Designing an antibody Fv against cytochrome c from Acidihalobacter

Target, cytochrome c from Acidihalobacter: MTASYAHASPQIPPAHPAKPDSRIEVMFPPMLKRQTLFTMRLHLQGVAEIQQALASGRFEKAAEIATATLGMSSMHGHQMAEEAKYMPHGMMKLGALMHQRAAEFAISAQDAAATGNLKPPLRALSRMTETCVACHSAYRLK

Starting antibody, heavy chain (H:) and light chain (L:), each numbered sequentially: VH: EVQLLESGGGLVQPGGSLRLSCAASGFTSIELMAAWVRQAPGKGLEWVSLLNIFAGLTYYADSVKGRFTISRDNSKNTLFLQMNRLRVEDTAVYFCVRWVSSSSTSEELWGRGTLVTVSS VL: DIQMTQSPSTLSASVGDRVTMTCRASQTVRLKVAWYQQKPGKAPKLLIYQAQFLYSGIPSRFSGSGSGTEFTLTISSLQPDDVATYYCQQSYKGFTFGLGTKVEIK

Here is the predicted structure of the unmutated complex.
């Protein structure tokens, strides 16, 4: 069953079966799955802390959090090598894009420490979180 | 088993330059990260530089920023560390580290190290 | 920078003893800790990653635990082959090794 949703009935629809999840299933061993899901929660926590820091005018802190939780410092060679055994190439590309955009956000936030202008770092944050949405719209862990 | 072989170490005067090389034999897998780690004689370990290959991001220890550059060749078999404006404090054994993966295996590989001595 | 403090600096024990060494981070590193073994004149060897996962080919007498700021490496029954220096390493913010714990046989 494909993930075609577009055609609702013209009246209150009868109960129909839930649409199948059309995301690509990614099969990790149980322990790696737990590690990866925990890492995904840490990414979300990082985004929340970034937003709090920006709202408080703590632009350098926002850059630090992005680097530590979503950027270069958040990466592990051993975990990455284990995950790469099971990840589709497209998922790997979105992960790499997220890390790149976290680095761009950190630069933008540091610039905002000098200017006080929230628009550039908010744009960069948006571009970074778009990669999270793209990945979670296309893939799921099973 | 894939082995890493570092070369390019030696004796150099302060202010000089060296380029370290790290050749890898036989892996056709995805390389994810590469790094240089150093150890001064009788001391602990220090990460010098790290490259996330897939994301194209680099890390440098503060002690080497602006002086050292990590890079790879076009064949992707050789990792380099260009070391400029060398100081006595850079004296160490330098280890190459590479992380590789295939559909069935994942490995963290360490070379045997190459000695760099910075001395008059 | 995150400082990694290892204790003890030197540990002497008998063959068969359970030995435990600790690593403390100056701020949370969550689970992003690895443990390495290094024998003189050799490259370091990965033992444990993500605080608790045994690397391929490492004997099961090695185990790791901890999260946040406190981490332990345990050798359940010390063997002569385990004489080495053990380093913890965080990779949450930058990449920092501790100064090591040297393990000796009495």

Every structure and every effect described here comes from computational models, and no experiment has yet checked any of them.

The first mutant carries L:F53W, a substitution in CDR-L2, and scores about level with the working design, which stays as it was. Residue names without a prefix belong to the target. L:F53 packs against Q35. The tryptophan keeps that contact and adds M31, while elsewhere H:S106 loses its packing on K85. A larger aromatic ring can cover more of the target, but here the extra contact probably brings too little to matter. The position appears to accept either aromatic side chain.

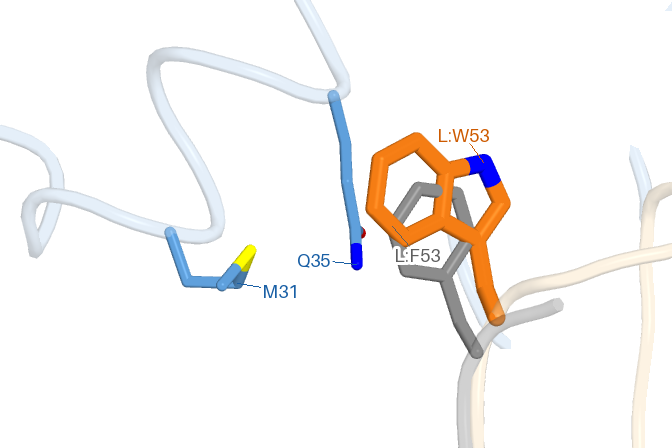
L:F53W, with the old side chain in gray, the new one in orange and target residues M31 and Q35 in blue; the old binder is laid onto the new pose. Only one of the repeated predictions is pictured each time, with dashes for its possible hydrogen bonds; a bond that most other predictions lack is treated as absent in the text.

The next mutant has H:L50Y, in CDR-H2, and is predicted to weaken binding, so it is not carried forward. H:L50 makes only slight contact with the target's M72, whereas the tyrosine packs against it fully. The neighbors pay for this: H:Y59 loses its own packing on M72, H:N52 loses M75, and L:K32 moves from H76 to S74. Two new hydrogen bonds, from H:S101 to the backbone of K85 and from L:Y36 to H76, do not make up the difference. A likely reason is that the bulkier ring crowds out side chains that were already using this methionine surface.

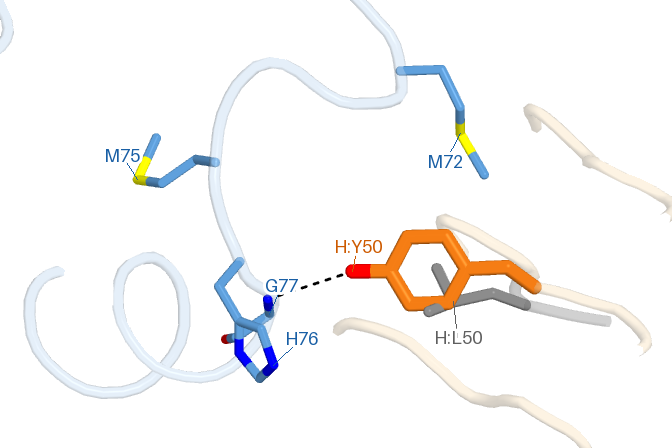
H:L50Y beside target residues M72, M75, H76 and G77.

Two substitutions come together in the following mutant, H:S106L in CDR-H3 and L:S91Y in CDR-L3. It scores far below the working design and is dropped. H:S106 packs against A81, E82 and K85 and hydrogen-bonds to E82, while L:S91 only grazes S73. The model gives no reliable placement for the mutant complex, so its new contacts cannot be described. Leucine's side chain cannot form hydrogen bonds, which may hurt beside the charged E82 and K85, but the pair does not show how much of the damage belongs to each change.

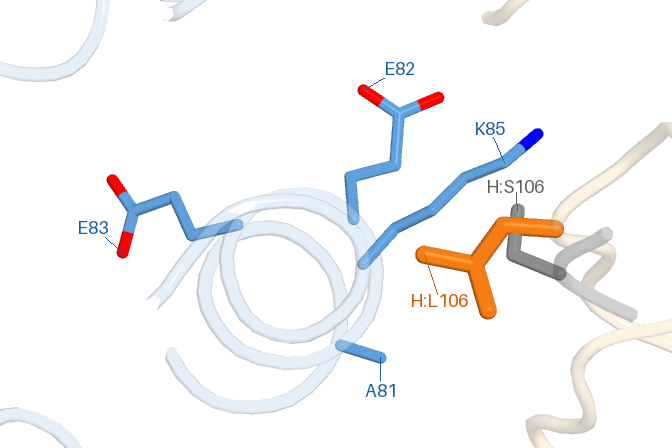
H:S106L beside target residues A81, E82, E83 and K85.

H:L50M returns to the CDR-H2 position where tyrosine was tried, and this substitution is predicted to be tolerated, with no clear gain or loss. The working design is unchanged. Leucine and methionine both touch M72 only lightly. They are similar in size and both nonpolar, which probably explains why the exchange makes so little difference.

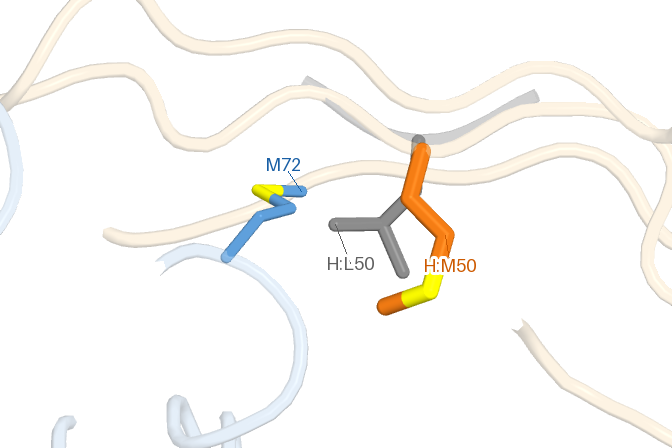
H:L50M beside target residue M72.

Another mutant combines H:L32G in CDR-H1 with L:A34I in CDR-L1, and the pair is predicted to be damaging, so the working design stays. H:L32 packs against M80, A81 and A84, and glycine leaves no steady contact in its place. On the light chain, L:A34 has no steady contact, while the isoleucine packs against H78 and L:Y49 picks up Q79. Further away, H:F54 loses H89, the backbone of H:A55 loses its hydrogen bond to Q100, and H:S101 loses its hydrogen bond to the backbone of A81. Glycine has no side chain to cover a nonpolar patch, which may account for part of the loss, though the isoleucine could contribute too.

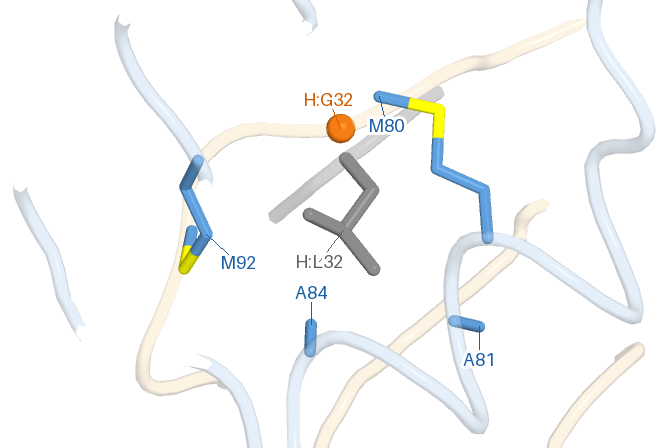
H:L32G beside target residues M80, A81, A84 and M92.

L:A51T in CDR-L2 and L:F95Y in CDR-L3 are made together, and the mutant is predicted to strengthen binding. It becomes the working design. Residue L:51 has no steady contact with the target before or after the change. L:F95 only brushes M72, whereas the tyrosine side chain hydrogen-bonds to the backbone of M72. In addition, H:S101 gains a hydrogen bond to the backbone of K85, and L:K32 loses its packing on H76. The hydroxyl that tyrosine adds to the ring offers a plausible reason for the gain, but the two substitutions are not separated, so neither can be given the credit.

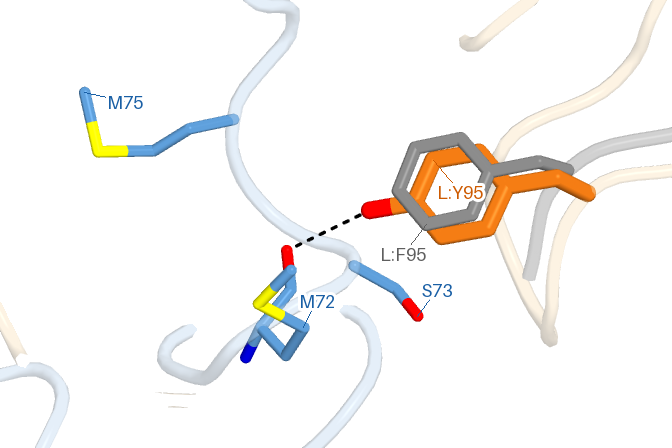
L:F95Y beside target residues M72, S73 and M75.

H:F54W in CDR-H2 is paired with H:S102R in CDR-H3, and the mutant scores about level with the new working design, which is kept. H:F54 packs against H89, M92, K93 and A96, while the tryptophan holds only M92. H:L57 gains A103. At position 102 both serine and arginine make just slight contact with K85, so the arginine adds a positive charge near another without a visible change in contact. The packing lost at position 54 would suggest a weaker mutant, and the contacts do not explain why the prediction is neutral.

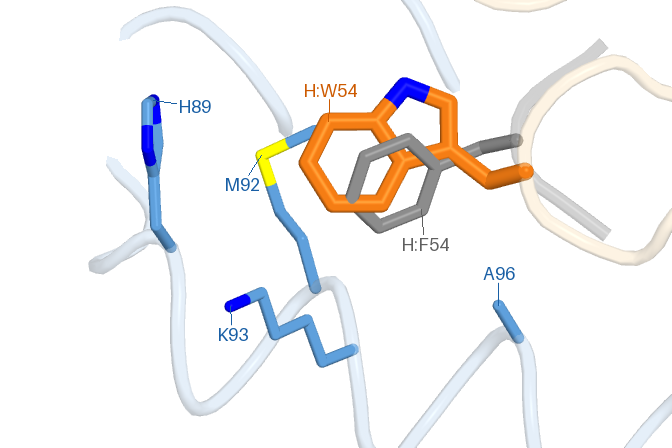
H:F54W beside target residues H89, M92, K93 and A96.

With H:Y59K in CDR-H2 and H:S106Y in CDR-H3, the mutant scores far below the working design and is set aside. H:Y59 packs against M72, and H:S106 packs against A81, E82 and K85 while hydrogen-bonding to E82. Again the model offers no dependable arrangement of the complex. One plausible problem is that lysine puts a charge where an aromatic ring met a nonpolar methionine. The larger side chain at position 106 may also be at fault, and this mutant cannot tell the two apart.

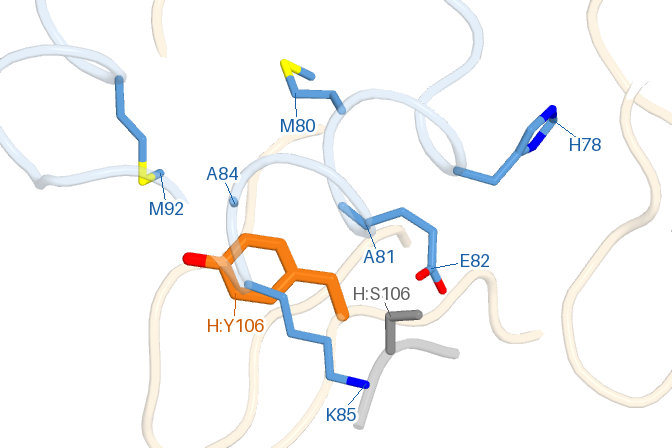
H:S106Y beside target residues H78, M80, A81, E82, A84, K85 and M92.

H:N52D, in CDR-H2, is a single substitution and is predicted to be advantageous; the mutant becomes the working design. H:N52 packs against M72. The aspartate keeps that packing and adds a hydrogen bond to H99. There are also gains elsewhere, with H:L57 reaching A103, L:L46 reaching H76 and L:Y92 reaching E64. Against these, H:M33 loses G77, H:F54 loses K93, and L:Q50 loses a hydrogen bond to Q79. The new bond probably contributes to the gain, since an acidic side chain suits a histidine, which can carry a positive charge.

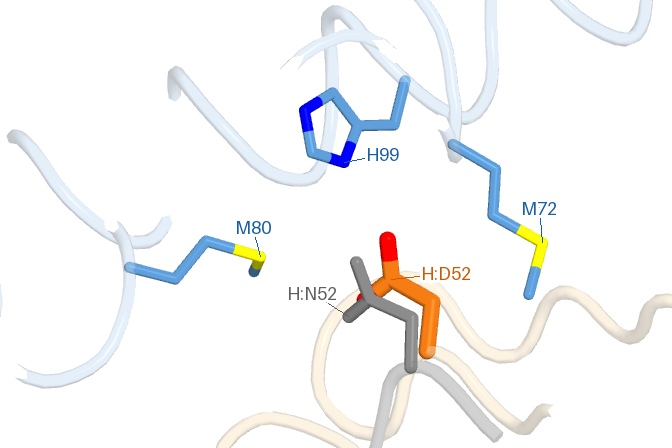
H:N52D beside target residues M72, M80 and H99.

The next pair is H:M33F in CDR-H1 and H:W99Y in CDR-H3, and it is predicted to weaken binding by a large margin. The working design does not change. At the altered positions the contacts look sound: the phenylalanine packs against M72 and G77 as well as M80, which the methionine already touched, and the tyrosine keeps the tryptophan's contacts with G77 and H78. The losses lie nearby, where the backbone of H:A55 no longer hydrogen-bonds to Q100, H:L57 leaves H99 and H:S101 no longer packs against A81. The two changes in ring size may disturb how these loops sit, but which one is responsible stays open.

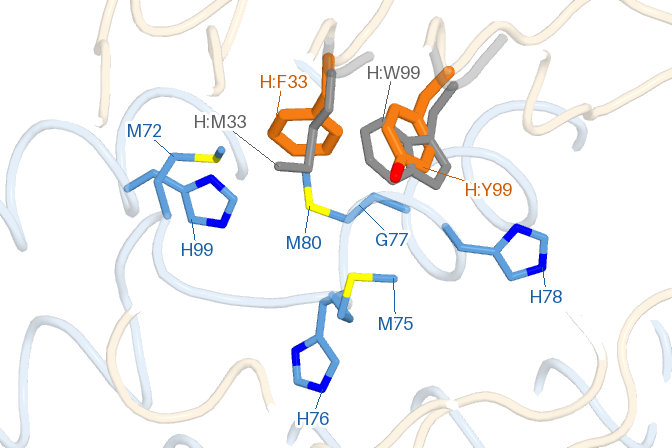
H:M33F and H:W99Y beside target residues M72, M75, H76, G77, H78, M80 and H99.

H:Y59T changes the CDR-H2 tyrosine by itself, and the mutant scores below the working design, so the tyrosine remains. Both side chains pack against M72, and no other contact changes. Threonine is much smaller and has no aromatic ring, so it probably covers less of the methionine even though the contact is still there.

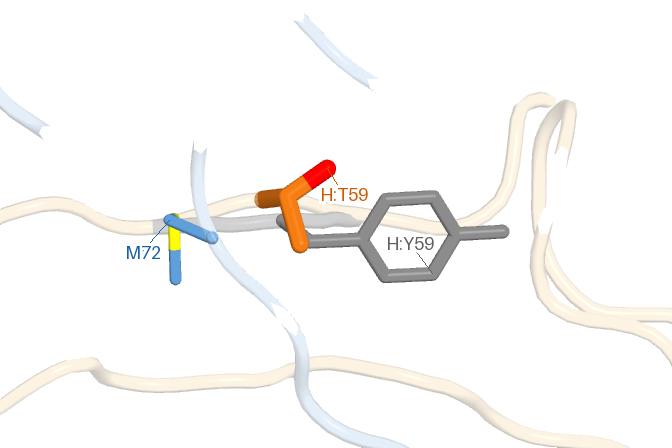
H:Y59T beside target residue M72.

H:D52I in CDR-H2 and L:Y49Q in the light-chain framework make up the following mutant, which is predicted to be severely damaging and is not kept. H:D52 packs against M72 and hydrogen-bonds to H99. L:Y49 packs against Q35, H76, H78 and Q79 and hydrogen-bonds to Q35. No trustworthy model of the mutant complex emerges. Isoleucine's side chain cannot replace the hydrogen bond to H99, and glutamine lacks the tyrosine's ring; either loss, or both, could lie behind the result.

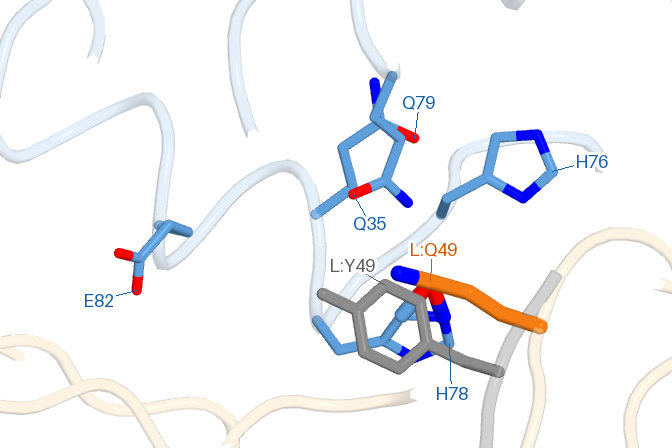
L:Y49Q beside target residues Q35, H76, H78, Q79 and E82.

L:Y49D changes the same framework position alone, and it is predicted to weaken binding, leaving the working design in place. The aspartate packs against H78 and hydrogen-bonds to it, but the contacts with Q35, H76 and Q79 are gone. L:F53 gains F38, while H:L57 loses A103, L:K32 loses its hydrogen bond to the backbone of S74, and L:L46 loses H76. An acid near a histidine is reasonable chemistry, yet this small side chain probably cannot replace the broad surface of the tyrosine.

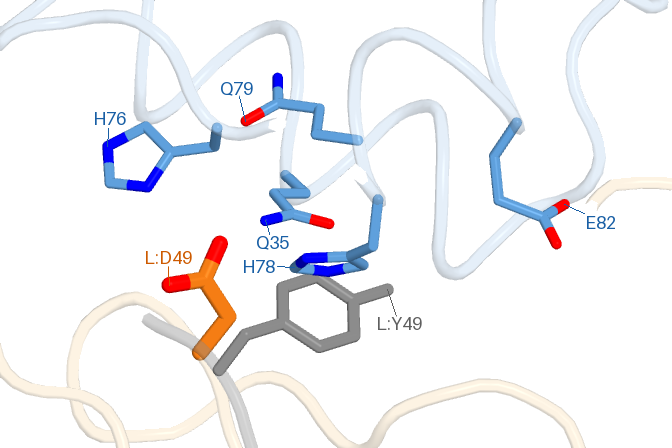
L:Y49D beside target residues Q35, H76, H78, Q79 and E82.

H:S102A in CDR-H3 and L:Y95H in CDR-L3 are introduced together, and the mutant scores far below the working design, which is retained. H:S102 and its alanine replacement both make only slight contact with K85. L:Y95, now lightly touching M72 and S73, gives way to a histidine that touches only S73. Elsewhere L:F53 gains F38, but H:L57 loses A103, H:S106 loses its hydrogen bond to E82, and L:K32 loses one to the backbone of A68. These changes fit a weaker interface, but they do not clearly explain so large a drop or show which substitution causes it.

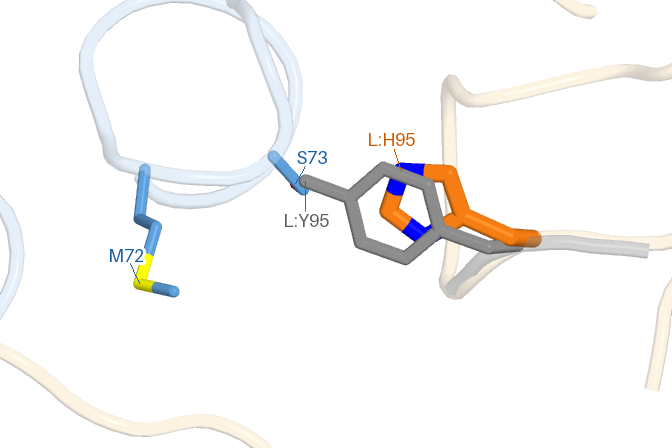
L:Y95H beside target residues M72 and S73.

L:S56T, in CDR-L2, is predicted to be tolerated, scoring about the same as the working design, which is not replaced. Serine and threonine both sit at the edge of H78 and E82 with only slight contact, and H:F54 loses A96. Both side chains are small and carry a hydroxyl, so a near-neutral result is unsurprising.

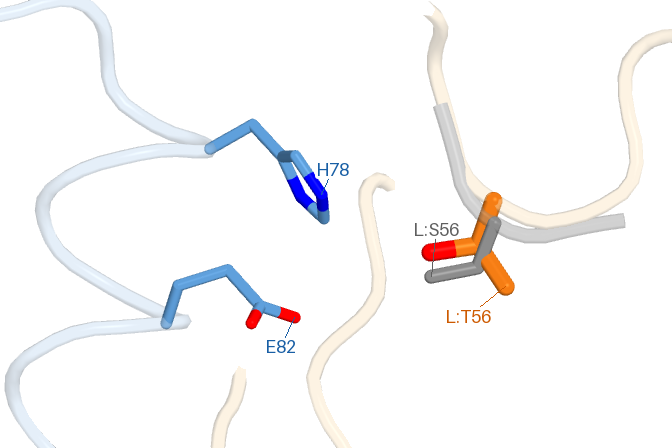
L:S56T beside target residues H78 and E82.

The best design overall is therefore the one carrying L:A51T, L:F95Y and H:N52D, and it is predicted to bind far better than the starting antibody.

Best design, heavy and light chains: VH: EVQLLESGGGLVQPGGSLRLSCAASGFTSIELMAAWVRQAPGKGLEWVSLLDIFAGLTYYADSVKGRFTISRDNSKNTLFLQMNRLRVEDTAVYFCVRWVSSSSTSEELWGRGTLVTVSS VL: DIQMTQSPSTLSASVGDRVTMTCRASQTVRLKVAWYQQKPGKAPKLLIYQTQFLYSGIPSRFSGSGSGTEFTLTISSLQPDDVATYYCQQSYKGYTFGLGTKVEIK

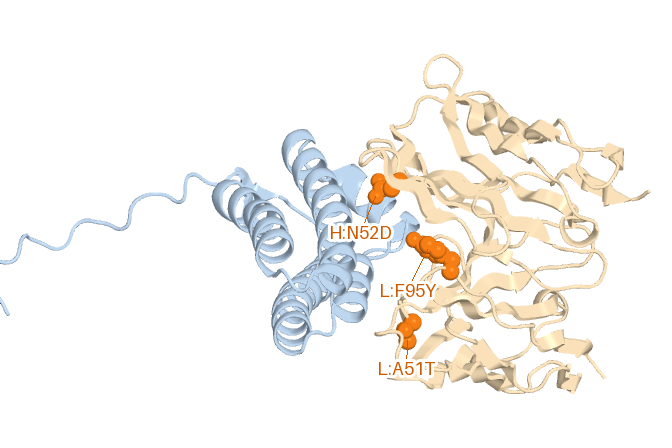
The whole final complex, with the target in pale blue, the binder in pale orange and the side chains that differ from the start as orange spheres.

What this target seems to want is a binder that covers its methionines and small nonpolar residues while answering its histidines and charged side chains. On the heavy chain, the predictions favor an aspartate at H:52, which touches M72 and hydrogen-bonds to H99. They favor tyrosine at H:59, since threonine alone is worse. H:50 is best left modest and nonpolar, as leucine and methionine score alike while tyrosine does not. H:S106 meets A81, E82 and K85 as a small polar residue, and both larger replacements come in mutants that fare far worse, though always beside another change. Similar doubt surrounds H:L32, H:M33 and H:W99, which are altered only in pairs; keeping their nonpolar cover over M80, A81 and G77 is the cautious choice.

On the light chain, tyrosine at L:49 spans Q35, H76, H78 and Q79, and neither aspartate alone nor glutamine in a pair holds up. L:53 suits an aromatic side chain, with phenylalanine and tryptophan about equal. Tyrosine at L:95 belongs to the improved pair, but its separate contribution is unknown. In the final model L:R30 and L:K93 form salt bridges with E49 and E64, and L:K32 hydrogen-bonds to the backbone of A68, S73 and S74. None of these three is varied, so they are worth preserving rather than proven essential. The main things to avoid are bulk that displaces neighbors around M72, and small or poorly matched side chains where a broad aromatic surface or a hydrogen bond is already in place.